Client: An arginine lies amid hydrophobic patches at the site on my target, the small subunit of bacterial nitrite reductase (NADH).

The target sequence: MTQALKTRENTDIQQWMTVCTVTDIFPNTGVCALVEGQQVAIFRVQTNGEDKVFALSNYDPFSKANVLSRGILGDRQGVIKVASPIYKQNFNLATGECLDDESVSVPSYPVQIVDGNVQIGV

My starting minibinder: QMNLDELDEDDKAFLRQQFERARLQEKKGQEDLGPGFTFKQFVELFLDKIKSPEDRAYIESLYEEIKKQ

Predicted structure:
């Protein structure tokens, strides 16, 4: 008998908070939102007409400034990332891990699009 | 990585790109949904980190050039 992981609906998330519509974010850019007192950078990545959203802390530990939403989106060998606009360190958009220094990461947030609304898991 | 203690020509080219990009986003009207930056406030983040008087003067001159765009 093959053991399959039972998928549970997002039981680690207390609620989904709508922060904006997807069209409030220009394609391939980010904006900062305040989510439960935390600055969250929310990114809209558009590939082949399809939108994906990602959410990281807005705090860049290298520059000690809340600037990641102003970063440059791109990819490095298939990994979607954002480069800080200050010192250029790159963060994996999905995980928050720094691609340039494995000892550094920033928090990432669950995020989704439902009926055109961008929602952050809290 | 950019060295804000002493800007070289590659650093200056990067700064120009970032300032032009930030100015364009401001002109297009994309607004943050919480704390955010005007173009001037974004430039001030760099000035807070620059100590060289020559490099500060460069950044201030670049700001004045680009805000007219």
């Amino acid at each position: 008998m093959t053991q399959a992981l039972k998928t549970r609906e997002n039981t680690d998330i207390q609620q989904w908070m709508t922060v904006c519509t997807v069209t409030d974010i220009f394609p391939n850019t980010g904006v900062c939102a305040l989510v439960e007192g935390q600055q969250v950078a929310i990114f809209r990545v558009q590939t082949n007409g399809e939108d994906k959203v990602f959410a990281l802390s807005n705090y860049d530990p290298f520059s000690k400034a809340n600037v990641l939403s102003r970063g440059i989106l791109g990819d490095r060998q298939g990994v979607i990332k954002v480069a800080s606009p200050i010192y250029k360190q790159n963060f994996n958009l999905a995980t928050g891990e720094c691609l340039d220094d494995e000892s550094v990461s920033v928090p990432s947030y669950p995020v989704q699009i439902v009926d055109g609304n961008v929602q952050i898991g809290v | 990585q950019m060295n804000l203690d002493e800007l070289d020509e590659d650093d200056k080219a990067f700064l120009r790109q970032q300032f032009e990009r930030a100015r364009l986003q401001e002109k297009k009207g994309q607004e943050d949904l919480g704390p955010g930056f005007t173009f001037k406030q974004f430039v001030e983040l760099f000035l807070d980190k620059i100590k060289s008087p020559e490099d500060r003067a460069y950044i201030e001159s670049l700001y004045e050039e680009i805000k007219k765009q």

Consultant: However plausible, the structures and binding effects we discuss are predictions, not measurements. Each round compares substitutions in the binder with the reference, the best design so far.

Client: Binder Q30 rests against target I25, F26 and V31, hydrogen-bonding to T29 and the F26 backbone. Would skipping Q30L mean missing a better binder?

Consultant: No, predicted binding declines. No reliable pose emerges, perhaps because leucine cannot make the amide's hydrogen bonds.

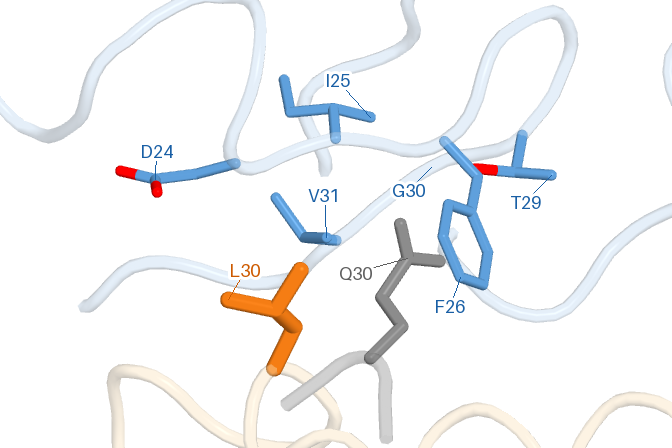
Q30L beside target F26 and T29, with the old side chain gray, the new one orange and target residues blue. These views use one predicted model apiece and draw its polar contacts as dashes; only those that persist from model to model count as bonds in the text.

Client: Binder Q1 hydrogen-bonds to target Q89, while D32 bonds to the target's C32 backbone and pairs with that arginine, R70. What follows from Q1E+D32Y?

Consultant: Much weaker predicted binding, with no dependable pose. Losing the salt bridge may matter, but neither substitution is isolated.

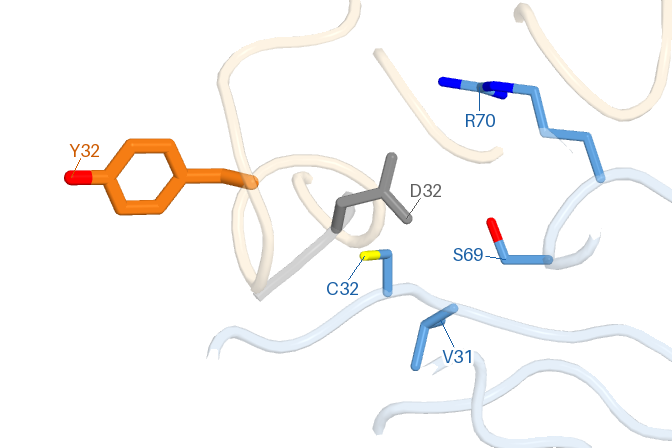
D32Y near target C32 and R70.

Client: Binder P35 touches target L34 and Q39, and binder F42 meets target R70 and P85. Tell me what P35V+F42I does to affinity.

Consultant: It lowers predicted affinity sharply. The placement is uncertain; isoleucine may lack the ring's reach, or valine may distort the loop.

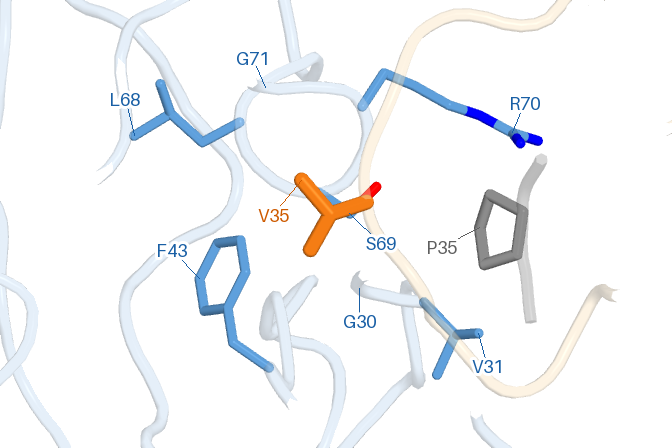
P35V overlaid on the reference pose, with target V31 and R70.

Client: Back at the glutamine bonded to target F26 and T29, is binding impaired by Q30R?

Consultant: Yes, in the prediction. The new arginine approaches target R70, suggesting repulsion between like charges.

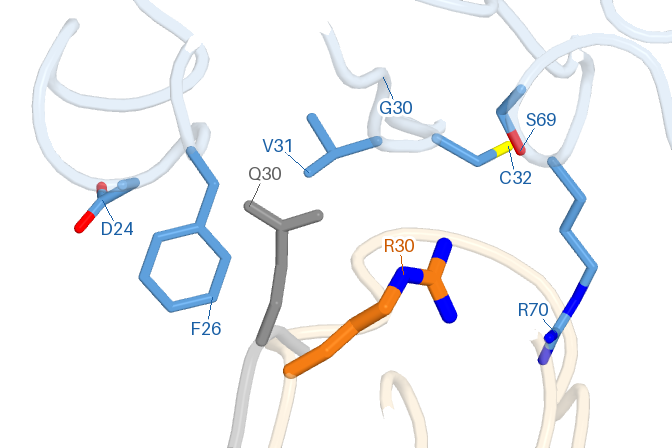
Q30R near target F26 and R70.

Client: Does binding survive Q30M, at that same hydrogen-bonding position, intact?

Consultant: No, it is expected to weaken, and the pose is unresolved. Methionine is about glutamine's size, which suggests the amide itself matters.

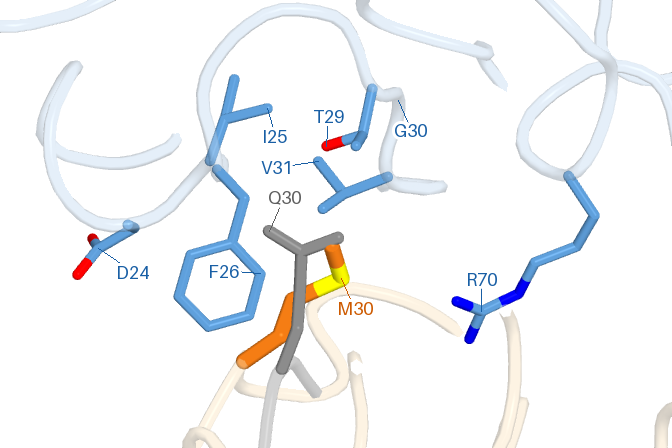
Q30M beside target F26, T29 and V31.

Client: Q30D+F46M replaces that amide again, plus the ring lying on target P85 and I86. Is it tighter or looser than the reference?

Consultant: Far looser, as modelled, without a trustworthy pose. Aspartate may be too short and methionine a poor substitute for a flat ring, but their effects are inseparable.

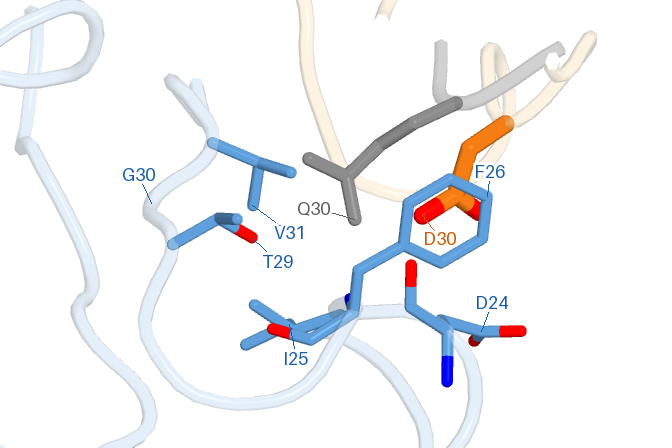
Q30D overlaid on the reference pose, near target F26 and T29.

Client: F46Y changes only that ring on target P85 and I86. Would omitting it cost me a better binder?

Consultant: Not on this reference: predicted binding falls steeply. Tyrosine adds just a hydroxyl, and with no settled pose, contacts cannot explain the drop.

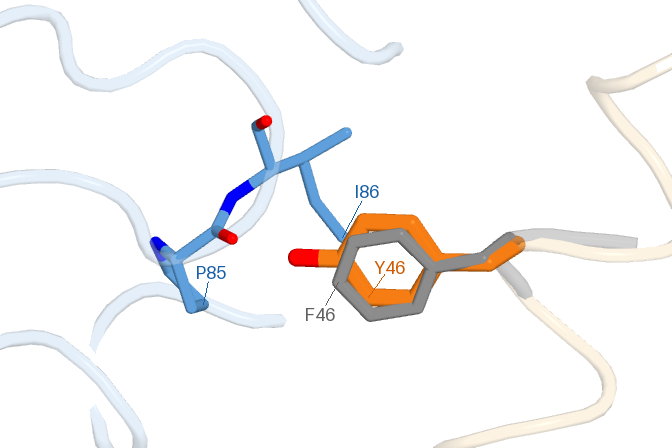
F46Y overlaid on the reference pose, beside target P85 and I86.

Client: Binder K28 leans on target F26. Binder K49 touches target S63, I86 and Y87, bonding to the S63 backbone. What consequence does K28W+K49H have?

Consultant: Computed binding becomes weaker, and the pose is doubtful. Rigid rings may fit less readily than flexible lysines at either position.

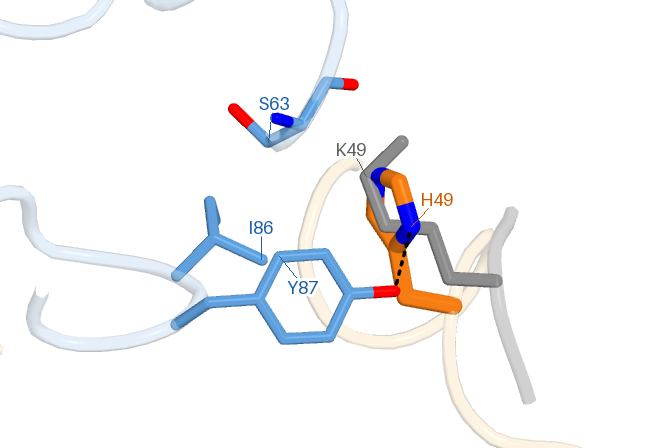
K49H near target S63, I86 and Y87.

Client: Binder L33 contacts target C20, V31 and A33 and pairs backbones with C32; binder P35 meets target L34 and Q39. What does L33I+P35G do to affinity?

Consultant: It raises predicted affinity greatly, making this the reference. I33 keeps those contacts and adds a backbone bond to target L34, while G35 only grazes the surface. Replacing proline may free the loop to pair with the target strand, though either substitution could be responsible. Binder D32 loses its salt bridge, and K49 its contact with target Y87.

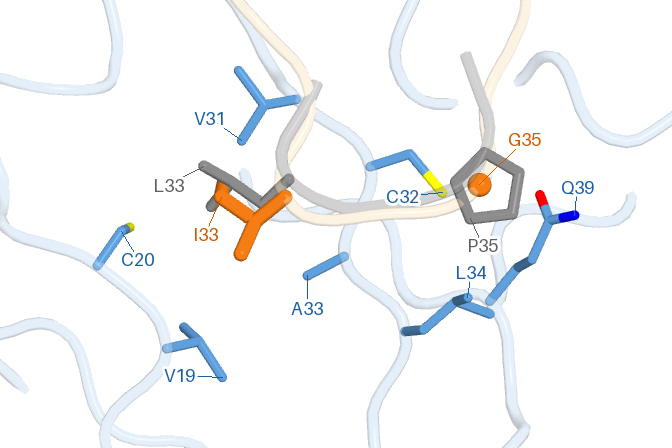
L33I+P35G along target V31, C32, A33 and L34.

Client: Binder R21 bonds to the backbone of target R70 and G71 and touches I72. Is binding impaired by R21Q?

Consultant: Not at all; predicted binding improves, and R21Q joins the reference. Glutamine preserves those contacts, plausibly benefiting from being uncharged near target R70. Binder M2 also gains packing and a backbone bond with target Y87, and binder F14 reaches target A83.

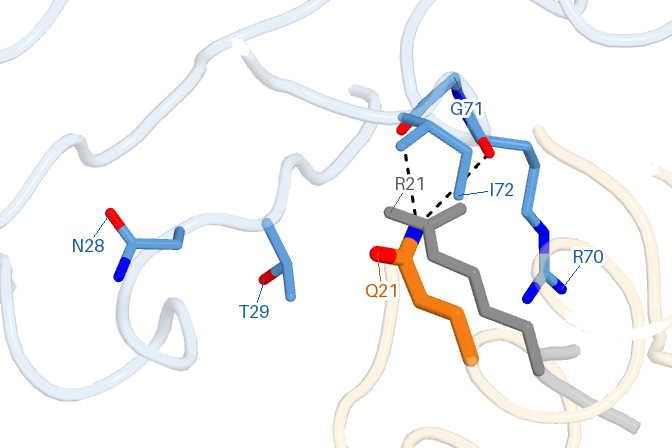
R21Q beside target R70, G71 and I72.

Client: Binder Q30 still bonds to target F26 and T29. Does binding survive Q30W intact?

Consultant: No, modelled binding weakens severely. Tryptophan lies against target D24, I25 and F26 without those hydrogen bonds, and binder K49 loses its bond to target S63. Bulk apparently cannot replace the amide.

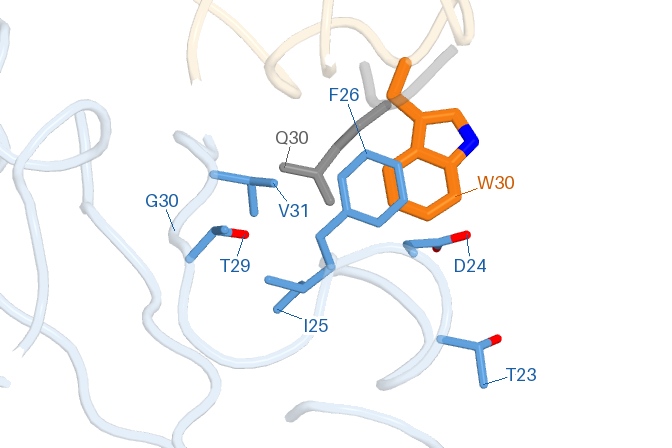
Q30W with target D24, I25 and F26.

Client: Binder G35 skims target C32, L34 and Q39, while F46 covers target P85 and I86. Is G35I+F46P tighter or looser than the reference?

Consultant: Far looser by prediction, with no convincing placement. Proline probably disrupts the second helix, and isoleucine may crowd the loop.

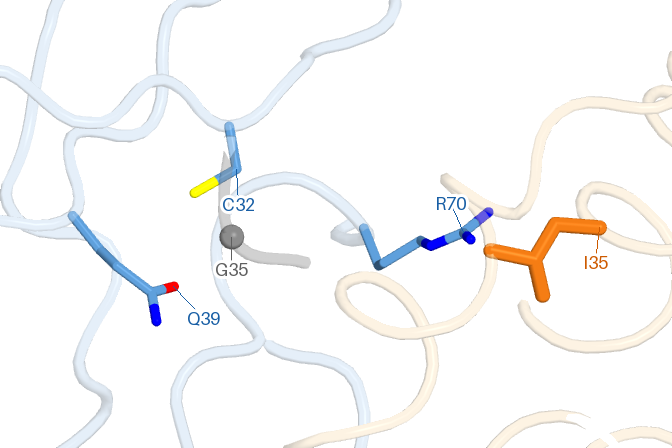
G35I overlaid on the reference pose, with target C32 and Q39.

Client: Binder F39 brushes target R70, and F42 presses on target R70 and P85. Would dropping F39Y+F42R mean missing an improvement?

Consultant: No, expected binding declines steeply. The pose is unreliable, but I suspect the exchange of a packing ring for a positive charge beside target R70.

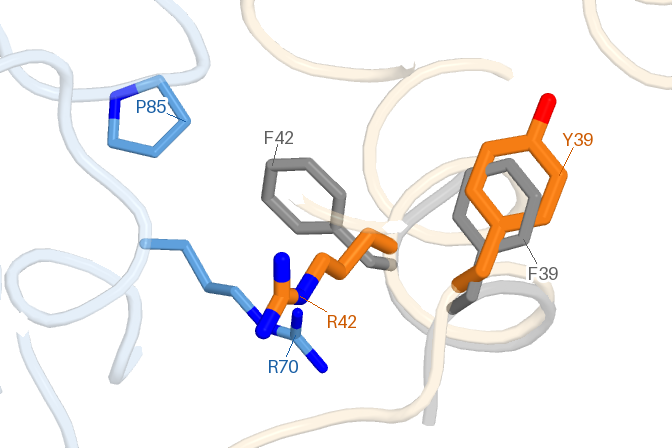
F39Y+F42R overlaid on the reference pose, near target R70 and P85.

Client: Binder G34 lightly touches target C32, A33 and L34, and Q30 has its usual hydrogen bonds. How does Q30R+G34D affect binding?

Consultant: Predicted binding becomes weaker. R30 forms a salt bridge with target D24, and the D34 backbone bonds to target R70. However, binder Q25 and D32 lose bonds to the target's G30 and C32 backbone. The gains seemingly cannot offset these losses and the missing amide.

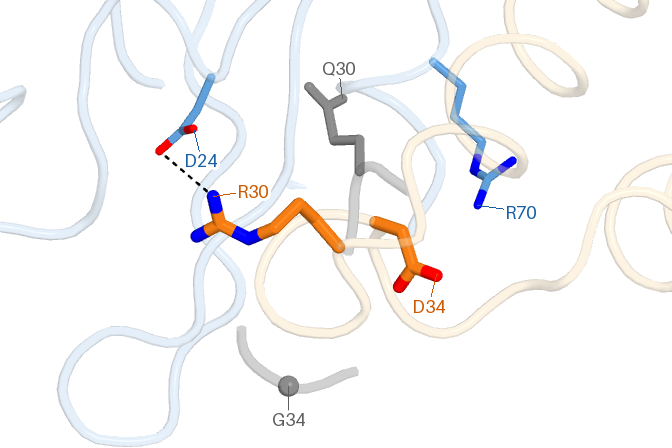
Q30R+G34D with target D24 and R70, the old binder overlaid on the new pose.

Client: Binder Q18, in the first helix, sits against target I72 and P85. Tell me what Q18M does to affinity.

Consultant: It leaves computed affinity about the same, so the reference keeps Q18. Methionine makes the same contacts, which probably explains the tie, although binder Q21 loses its bond to target R70.

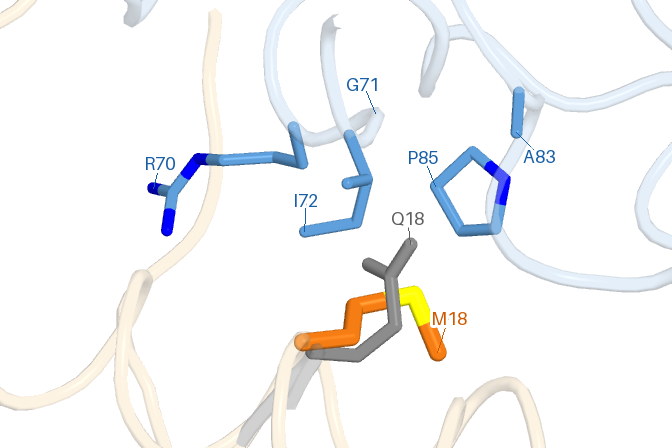
Q18M beside target I72 and P85.

Client: Binder L45 scarcely reaches target V67 and I86, while Q30 bonds to target F26 and T29. Is binding impaired by Q30M+L45R?

Consultant: Yes, heavily, in the model. M30 touches target D24 and I25 without hydrogen bonds, R45 finds no lasting partner, and binder Q21 loses contacts with target R70 and I72. The absent amide likely contributes.

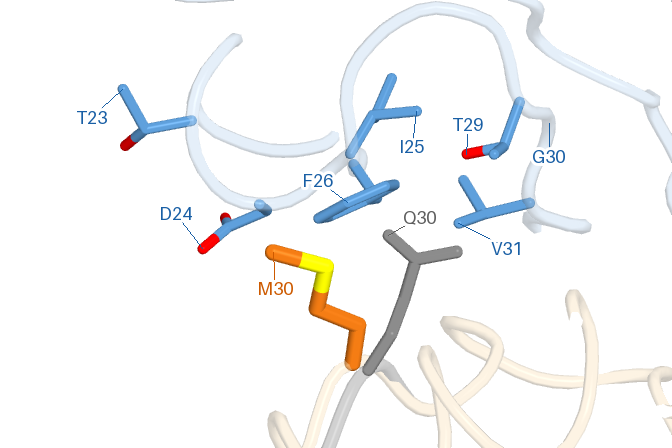
Q30M near target D24, I25 and F26.

Client: Binder M2 packs and pairs backbones with target Y87; binder F14 nestles among target I72, A83 and K88. Does binding survive M2A+F14L intact?

Consultant: No, predicted binding weakens greatly. A2 loses the backbone bond, L14 retains only target K88, and binder Q21 loses contacts too. The smaller side chains probably leave this patch underfilled.

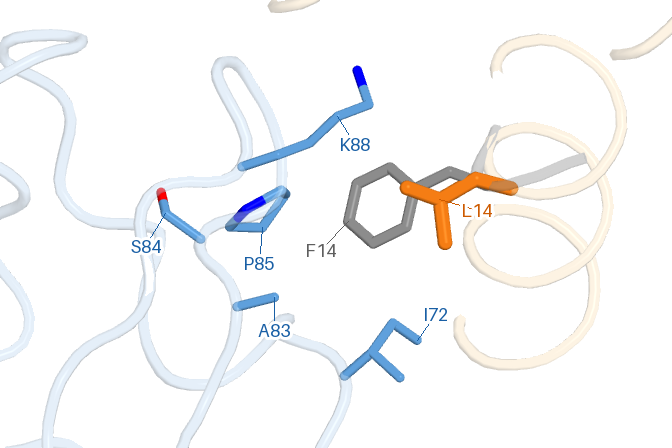
F14L with target I72, A83 and K88.

Client: Binder A22 just grazes target R70, and F46 rests on target P85 and I86. Is A22W+F46Y tighter or looser than the reference?

Consultant: Tighter, as predicted, so both carry forward. W22 lies against target R70, while Y46 keeps the packing and hydrogen-bonds to the target's P85 backbone. Binder D32 regains its salt bridge and Q18 bonds to target R70, though binder Q21, F37 and K49 lose hydrogen bonds. F46Y alone fares badly in the starting design, so tryptophan or the intervening substitutions may accommodate it; neither new residue earns sole credit.

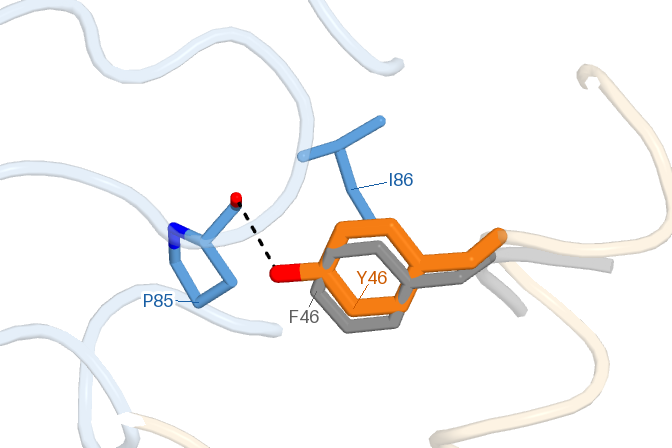
F46Y beside target P85 and I86.

Client: Which design comes out best overall?

Consultant: The one carrying R21Q+A22W+L33I+P35G+F46Y, predicted to bind far better than the start, with a confidently modelled interface.

Its sequence: QMNLDELDEDDKAFLRQQFEQWRLQEKKGQEDIGGGFTFKQFVELYLDKIKSPEDRAYIESLYEEIKKQ

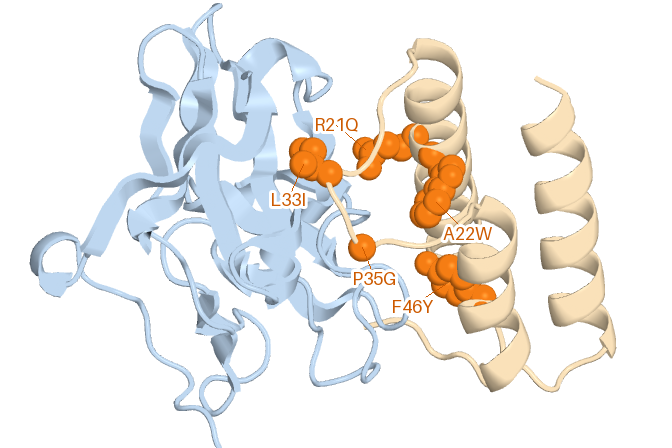
The final complex, target pale blue and binder pale orange, with side chains that differ from the start as orange spheres.

Client: What does this target want from a binder?

Consultant: The predictions favor a loop that pairs backbones with target C32 and L34, with hydrophobic isoleucine at binder position 33 together with glycine at 35. They favor glutamine at 30, bonding to the target backbone at F26; every replacement tried there, alone or paired, fares worse.

Around target R70, they favor neutral glutamine at binder position 21, aspartate at 32, and aromatic rings at 22 and 42. Extra positive charge nearby looks best avoided.

Along the target surface from I72 to P85, Y87 and K88, they favor substantial packing side chains: binder M2, F14 and an aromatic residue at 46, where tyrosine is supported only alongside the other retained substitutions. Binder position 18 accepts glutamine or methionine. The paired substitutions, though harder to interpret, argue against shrinking those packing residues, exchanging the lysines at 28 and 49 for rings, or putting proline in the second helix.